# A minibinder against a Planctomycetota GDP-mannose pyrophosphatase

The starting design was a helical minibinder of 73 residues, set against a GDP-mannose pyrophosphatase from Planctomycetota. All structures and binding changes described here came from a computational model of the interface, and none was measured.

Target sequence: MSENVELLLETSRFRVVEHILSTGEGKNSLRRQVIEHPGSVAIIPLLEGDRVCLIRNFRIAVEKTLIELPAGTIDPPESPANTAERELQEETGYLAERWLGLPGFYLSPGILHERMHLFVADHLTAGPTARESGEEIENLIVPWDDAVAMVLSGEIEDAKTVVGILLWDRLRKG

Starting binder: MTLKEYVEKFRELLGMSDAQVKFLLRHAKNGEVDNAINVLEFVLDDNPDADEEIRKKAKELMKEFEEFLKEQQ

Folding the sequences together gives this model.
Amino acid sequence: MSENVELLLETSRFRVVEHILSTGEGKNSLRRQVIEHPGSVAIIPLLEGDRVCLIRNFRIAVEKTLIELPAGTIDPPESPANTAERELQEETGYLAERWLGLPGFYLSPGILHERMHLFVADHLTAGPTARESGEEIENLIVPWDDAVAMVLSGEIEDAKTVVGILLWDRLRKG
Amino acid sequence: MTLKEYVEKFRELLGMSDAQVKFLLRHAKNGEVDNAINVLEFVLDDNPDADEEIRKKAKELMKEFEEFLKEQQ
Repeated sequence: MSENVELLLETSRFRVVEHILSTGEGKNSLRRQVIEHPGSVAIIPLLEGDRVCLIRNFRIAVEKTLIELPAGTIDPPESPANTAERELQEETGYLAERWLGLPGFYLSPGILHERMHLFVADHLTAGPTARESGEEIENLIVPWDDAVAMVLSGEIEDAKTVVGILLWDRLRKG
Repeated sequence: MTLKEYVEKFRELLGMSDAQVKFLLRHAKNGEVDNAINVLEFVLDDNPDADEEIRKKAKELMKEFEEFLKEQQ
């Protein structure tokens, strides 16, 4: 297939493009719209006493406050690892001394090019928060098993948070 | 000792699952030495059956393994 890409919309947060694919010699073209995004990080911040730092985050797109892992958009050319350190501190106020990269994933690749880079962080120390202007975020620190129970009950509805909690729970318990 | 032999020793010493072994191997084979050691430290930290003898053996083996992995780079 040959391919041409046209910009349909550009915002401060994402771009919408259209891929125009020739399907051979014919007059027919396949058109696929894609939301381009620089990618994101999510962090599982582990505290002493088998606890995890989640956040409560109001999401205008669904008009609800969600329980989420700390997360943020990568600002190129910043690496995912450096983004994770920055976003953890900005959103929760924690710095972490030990980091482990987990398998990444795509969120909704049928229409969205957003790669989620997932990390575990521990040996946390508290520092100041530097949350973005207009964000309504507060820390929610819970026992690990309560976080898992929130996923299983449906109280946690955010996909990266569901994936992160269940993936780490499975890896740590074996 | 080979990578396979180190991993089998950790599997036996720490009771690692197949998933944990694959996770360890991913980092080891990619030359991500610090991540590989961190996998083992997380597994050890969460192991309720690890007494002081097992912890000592694991830490010693981790030191050997870290040196082995660095030599492979």

The binder lay with its second and third helices across a target strand bearing Arg98 and Leu100 and a target helix bearing Trp168, Leu171 and Arg172. Its Phe23, Val39 and Phe42 gathered around the target's Leu100. Its Gln20 and Asn38 made hydrogen bonds to target backbone, while its Glu41 and Asp45 formed salt bridges with Arg98, and its Asp46 with Arg172.

Each round made substitutions in the working design, the best binder so far, and they were kept only if the prediction improved.

## Round 1: serine 17 to aspartate, phenylalanine 42 to glutamate

The binder was changed at Ser17, a loop residue touching the target's Gly174, and at Phe42, which rested against the target's Arg98, Leu100, Val120, Asp122 and Trp168. What followed for predicted binding was severe impairment. The variant could not be placed reliably. A carboxylate among nonpolar groups and beside Asp122 was probably costly, though Asp17 may have contributed.

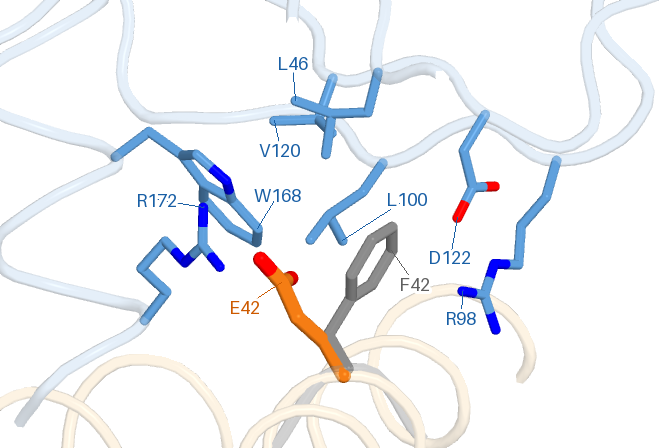
Phenylalanine 42 to glutamate, overlaid on the earlier pose near the target's Leu100, Asp122 and Trp168, with the old side chain gray, the new one orange and target residues blue. Only one of the repeated predictions is pictured each time, with dashes for its possible hydrogen bonds; a bond that most other predictions lack is treated as absent in the text.

## Round 2: glutamine 20 to phenylalanine, phenylalanine 23 to histidine

On the second helix, Gln20 hydrogen-bonded to the target backbone at Leu171 and Arg172, and Phe23 lay against the target's Leu100, Leu102, Pro103 and Leu171. In silico, replacing both lowered affinity sharply. No dependable pose emerged. Histidine likely suited this oily patch poorly, and the phenylalanine may have crowded the target backbone.

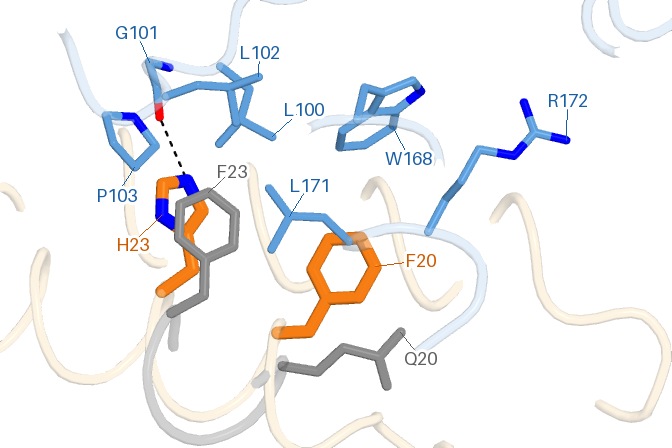
Glutamine 20 to phenylalanine and phenylalanine 23 to histidine, with the target's Leu100, Leu102 and Leu171.

## Round 3: glutamine 20 to tyrosine

This substitution removed the amide that bonded to the end of the target helix. When tyrosine went into the binder, predicted affinity fell. The binding mode became uncertain, perhaps because a rigid ring fitted badly so close to the target backbone.

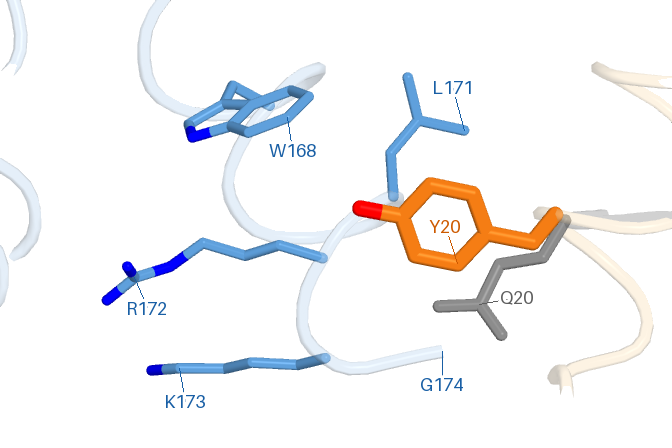
Glutamine 20 to tyrosine, with the target's Leu171, Arg172 and Gly174.

## Round 4: aspartate 46 to arginine

The binder was changed by reversing the charge of Asp46, the third-helix partner of the target's Arg172. There was no net effect on predicted binding. Arg46 sat near the like charge of Arg172, while the binder's Asn35 gained a hydrogen bond to the target's Gly101 backbone. Either the salt bridge was worth little or the new bond offset its loss.

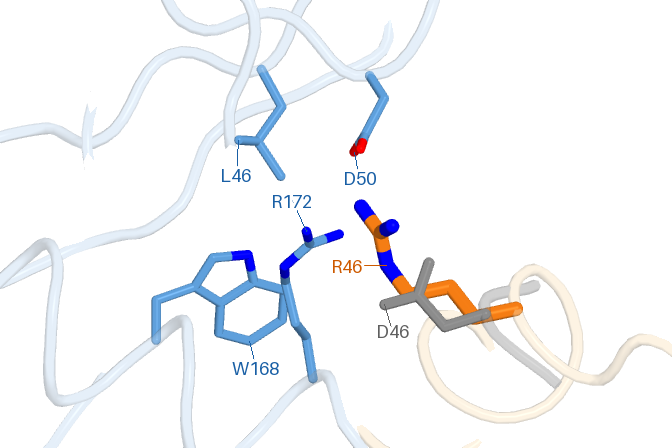
Aspartate 46 to arginine, with the target's Asp50, Trp168 and Arg172.

## Round 5: serine 17 to tyrosine, aspartate 46 to glutamate

Ser17 touched the target's terminal Gly174, and Asp46 paired with its Arg172. In silico, enlarging both reduced affinity. The pose was left in doubt. Since position 46 had tolerated even a charge reversal, the bulky ring in the loop seemed the likelier cause.

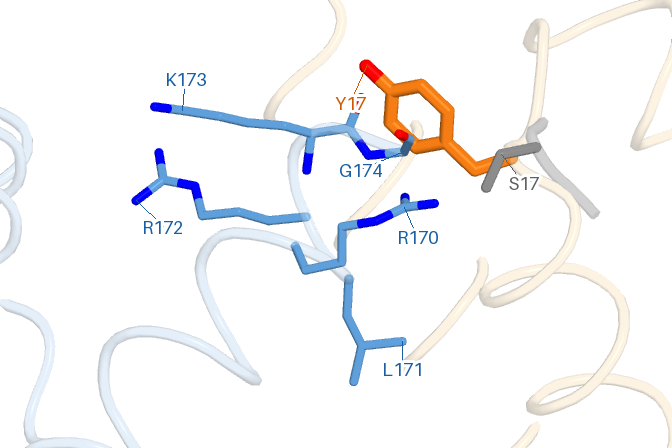
Serine 17 to tyrosine, overlaid on the earlier pose near the target's Lys173 and Gly174.

## Round 6: serine 17 to asparagine, phenylalanine 23 to methionine

These substitutions altered the loop contact with the target's Gly174 and the ring lying on its Leu100, Leu102, Pro103 and Leu171. With both in the binder, predicted affinity dropped. No trustworthy arrangement was found. Methionine is nonpolar but may not have replaced a broad, flat face, and the effect of Asn17 could not be separated.

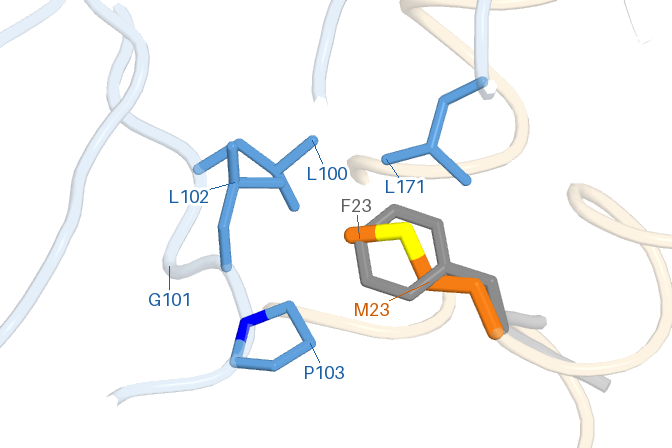
Phenylalanine 23 to methionine, with the target's Leu100, Leu102, Pro103 and Leu171.

## Round 7: asparagine 30 to glutamine, phenylalanine 42 to methionine

The binder was changed at Asn30, which had no steady target contact, and at Phe42, set between the target's strands and its Trp168. Predicted binding was essentially unchanged. Gln30 also stayed free of the target. Met42 kept the target's Arg98, Leu100 and Trp168 but lost Val120 and Asp122, suggesting that a flexible nonpolar chain could stand in for the ring.

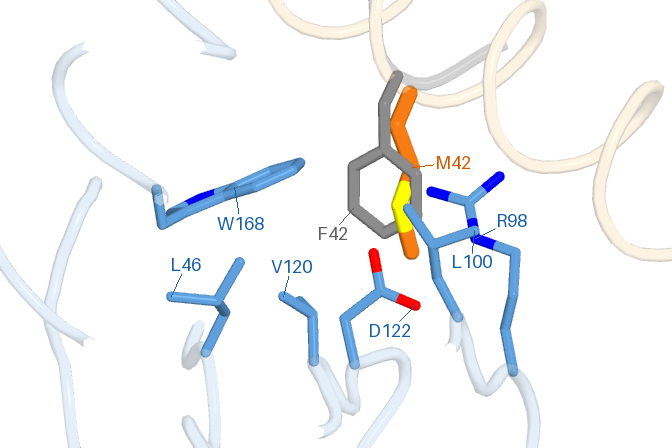
Phenylalanine 42 to methionine, with the target's Arg98, Leu100 and Trp168.

## Round 8: phenylalanine 23 to methionine, phenylalanine 42 to valine

Both rings leaned on the target's Leu100, one from each binder helix. In silico, exchanging them weakened affinity. The complex had no reliable pose. Valine is short and favors helices less than methionine does, so it may have left a gap, but Met23 had already appeared in a weaker variant.

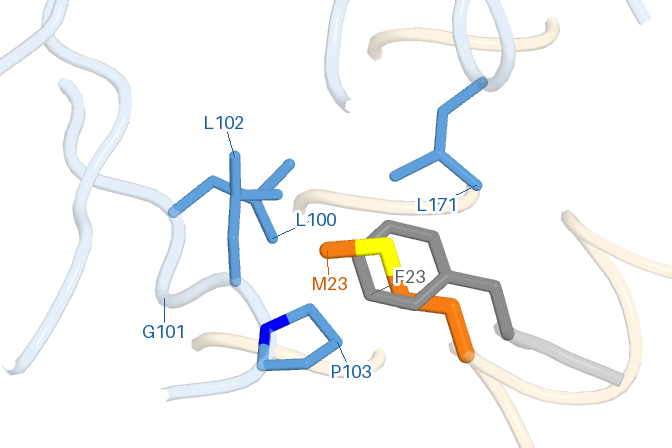
Phenylalanine 23 to methionine, with the target's Leu100, Pro103 and Leu171.

## Round 9: glutamine 20 to tyrosine, phenylalanine 42 to tyrosine

Gln20 bonded to the target backbone, and Phe42 reached toward the target's Val120 and Trp168. When both tyrosines went into the binder, predicted affinity fell steeply, and the pose became unclear. The loss exceeded that from Tyr20 alone, suggesting that the added hydroxyl at 42 was also unwelcome in its largely nonpolar surroundings.

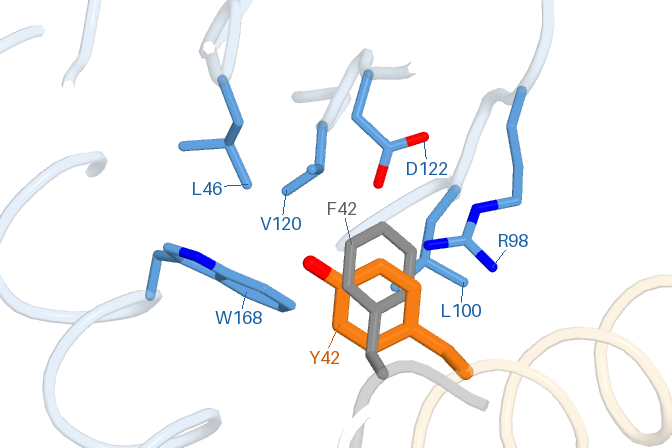
Phenylalanine 42 to tyrosine, with the target's Val120, Asp122 and Trp168.

## Round 10: alanine 19 to tyrosine, phenylalanine 23 to methionine

The binder was changed at Ala19, which only grazed the target's Leu171, and at Phe23, which covered that leucine and the patch beside it. Predicted binding was impaired, and no convincing pose remained. Every variant with Met23 had now lost ground, which cast suspicion on it and left the role of Tyr19 unresolved.

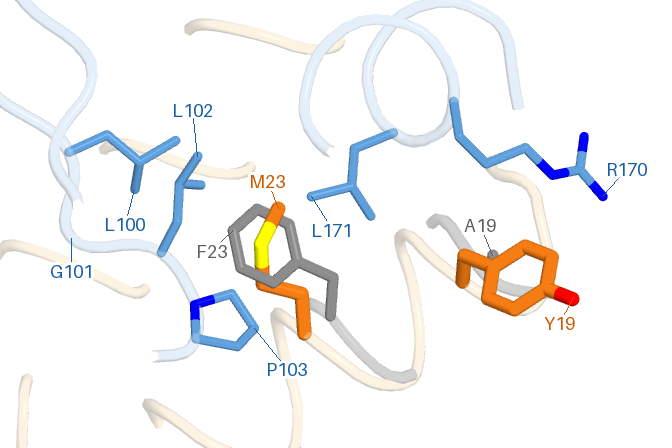
Alanine 19 to tyrosine and phenylalanine 23 to methionine, with the target's Leu102, Arg170 and Leu171.

## Round 11: asparagine 38 to glutamine, phenylalanine 42 to arginine

Asn38 bonded to the target's Trp99 backbone and, like Phe42 a turn away, lay against the target's Arg98. In silico, this pair of substitutions greatly lowered affinity. The binder could not be positioned with confidence. Arg42 would have brought charge into a nonpolar site beside another arginine, and the longer Gln38 may have missed the backbone bond.

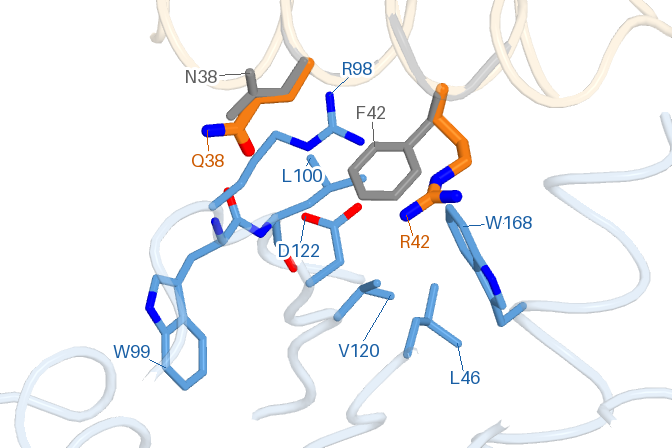
Asparagine 38 to glutamine and phenylalanine 42 to arginine, overlaid on the earlier pose near the target's Arg98, Trp99 and Leu100.

## Round 12: asparagine 35 to tyrosine, phenylalanine 42 to valine

Asn35 and Phe42 both met the target's Leu100 from the third helix. With tyrosine and valine in their places, predicted affinity fell heavily. The pose was again uncertain. Valine may have underfilled its site while tyrosine crowded the target strand, though neither was tested alone.

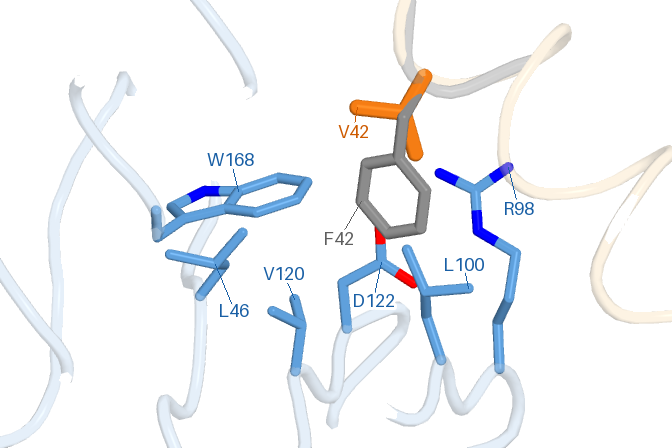
Phenylalanine 42 to valine, overlaid on the earlier pose near the target's Leu100, Val120 and Trp168.

## Round 13: alanine 19 to phenylalanine, aspartate 46 to tyrosine

The binder was changed at Ala19, in faint contact with the target's Leu171, and at Asp46, paired with the target's Arg172. What followed for predicted binding was enhancement, and this became the working design.

Phe19 lay against the target's Arg170 and Leu171. Tyr46 met the target's Leu46 and Trp168 and hydrogen-bonded to its Asp122. Elsewhere, the binder's Gln20 gained contact with Leu171, its Phe42 with Trp99, and its Asn35 bonded to the Gly101 backbone. Wider nonpolar coverage plausibly outweighed the lost salt bridge, but neither substitution could be credited alone.

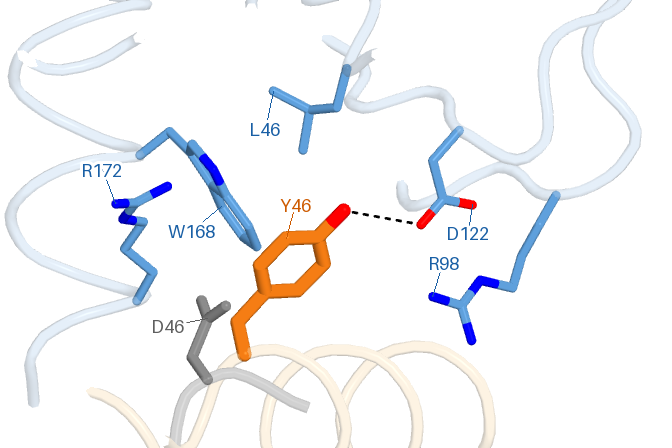
Aspartate 46 to tyrosine, with the target's Leu46, Asp122, Trp168 and Arg172.

## Round 14: valine 39 to phenylalanine

Val39, on the third helix, touched only the target's Leu100. In silico, phenylalanine here raised affinity, and it was carried forward. The ring spanned the target's Leu100 and Leu171, probably filling space that valine had left between strand and helix. The gain came even though the binder's Phe19 and Gln20 no longer leaned on Leu171, nor its Phe42 on Trp99.

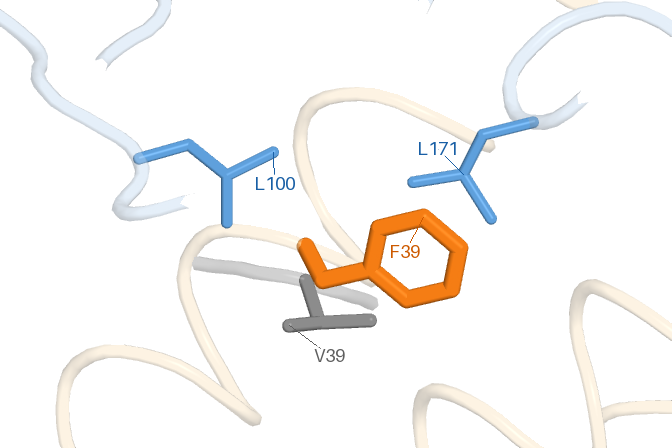
Valine 39 to phenylalanine, with the target's Leu100 and Leu171.

## Round 15: phenylalanine 39 to proline, phenylalanine 42 to tyrosine

Phe39 bridged the target's Leu100 and Leu171, with Phe42 alongside on Leu100 and Trp168. When the substitutions went into the binder, predicted affinity plunged. No credible pose was obtained. Proline removed the bridging ring and, lacking a backbone NH, likely distorted the helix, while Tyr42 was already suspect.

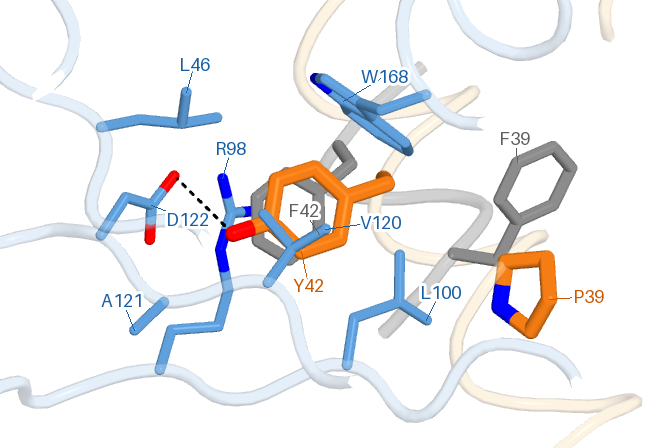
Phenylalanine 39 to proline and phenylalanine 42 to tyrosine, with the target's Leu100, Val120 and Trp168.

## Round 16: phenylalanine 19 to leucine, glutamine 20 to alanine

The binder was changed at Phe19, resting on the target's Arg170, and at Gln20, bonded to the target backbone at Leu171 and Arg172. Predicted binding stayed about level, so the working design stood. Leu19 touched both Arg170 and Leu171, whereas Ala20 merely brushed Leu171. The hydrogen bonds were apparently dispensable or compensated, hinting that the earlier trouble with rings at 20 lay in their bulk.

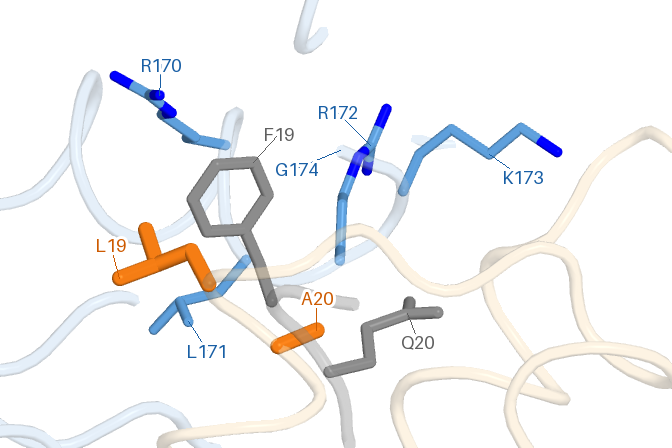
Phenylalanine 19 to leucine and glutamine 20 to alanine, with the target's Arg170, Leu171 and Arg172.

## Round 17: glutamine 20 to serine, phenylalanine 23 to tryptophan

Gln20 held the end of the target helix, and Phe23 now lay on the target's Leu100, Leu102 and Leu171. In silico, the two substitutions lowered affinity.

Ser20 kept the backbone bond to Leu171 only. Trp23 met Leu102 and Pro103 but left Leu100 and Leu171. The binder's Ser17 lost Gly174 and its Asn35 lost the Gly101 bond, although its Phe42 gained Trp99 and its Tyr46 regained Trp168. Since alanine had been tolerated at 20, an oversized ring at 23 was the likelier cause.

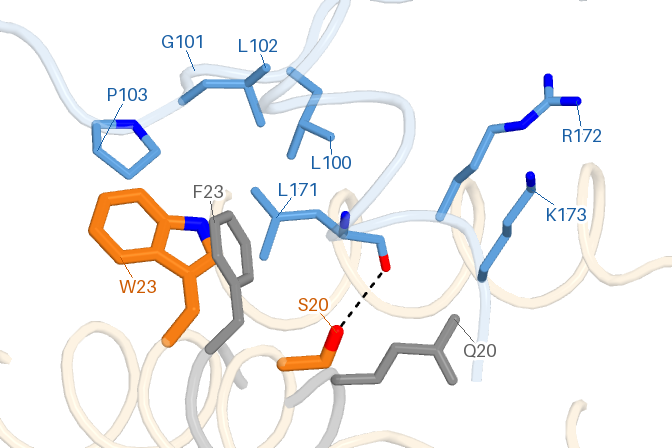
Glutamine 20 to serine and phenylalanine 23 to tryptophan, with the target's Leu100, Leu102, Pro103 and Leu171.

## Round 18: phenylalanine 19 to valine, phenylalanine 42 to leucine

Phe19 touched the target's Arg170, and Phe42 its Arg98, Leu100, Val120, Asp122 and Trp168. With these smaller side chains in the binder, predicted affinity rose, and both were kept.

Val19 retained Arg170, and Leu42 retained Arg98, Leu100 and Trp168, as methionine had. The binder's Gln20 settled against Leu171 and its Asn38 against Arg98. Trimming the rings may have let the helices seat better, but the contacts did not clearly explain the gain or assign it to either change.

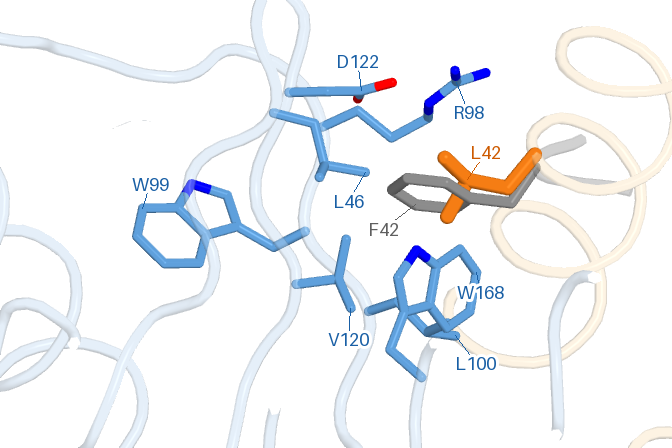
Phenylalanine 42 to leucine, with the target's Arg98, Leu100 and Trp168.

## The resulting design

The best design, from round 18, differed from the start by alanine 19 to valine, valine 39 to phenylalanine, phenylalanine 42 to leucine and aspartate 46 to tyrosine. It had a confidently modelled interface and was predicted to bind far better.

Final binder: MTLKEYVEKFRELLGMSDVQVKFLLRHAKNGEVDNAINFLELVLDYNPDADEEIRKKAKELMKEFEEFLKEQQ

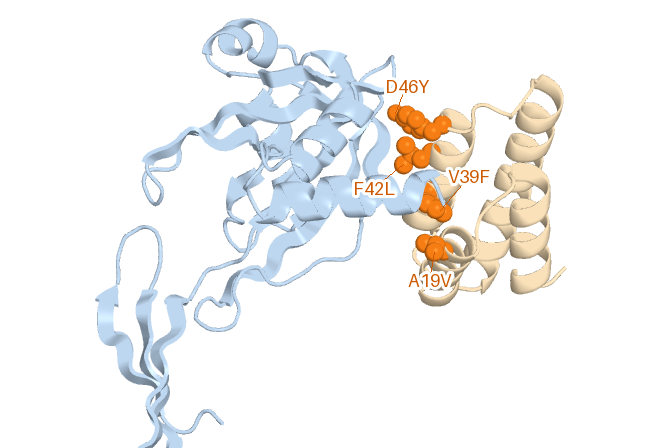
The whole final complex, with the target pale blue, the binder pale orange and the side chains that differ from the start as orange spheres.

## What this target wants from a binder

The predictions favored nonpolar cover over the target's Leu100 and Leu171, supplied by phenylalanines at binder positions 23 and 39. Phe39 was the only gain isolated by a single substitution. Position 42 suited leucine, methionine or phenylalanine against the target's Arg98, Leu100 and Trp168. Position 19 accepted nonpolar side chains of several sizes beside the target's Arg170, and position 46 could give up its salt bridge for a tyrosine, which ended up against the target's Leu46.

Around this core, the favored design kept Ser17 beside the target's Gly174, backbone hydrogen bonds from Gln20, Asn35 and Asn38, and salt bridges from Glu41 and Asp45 to the target's Arg98.

The predictions disfavored rings at binder position 20. On the weaker evidence of paired substitutions, they also argued against charge, tyrosine or valine at 42, histidine, methionine or tryptophan at 23, larger residues at 17, tyrosine at 35 and proline within the third helix.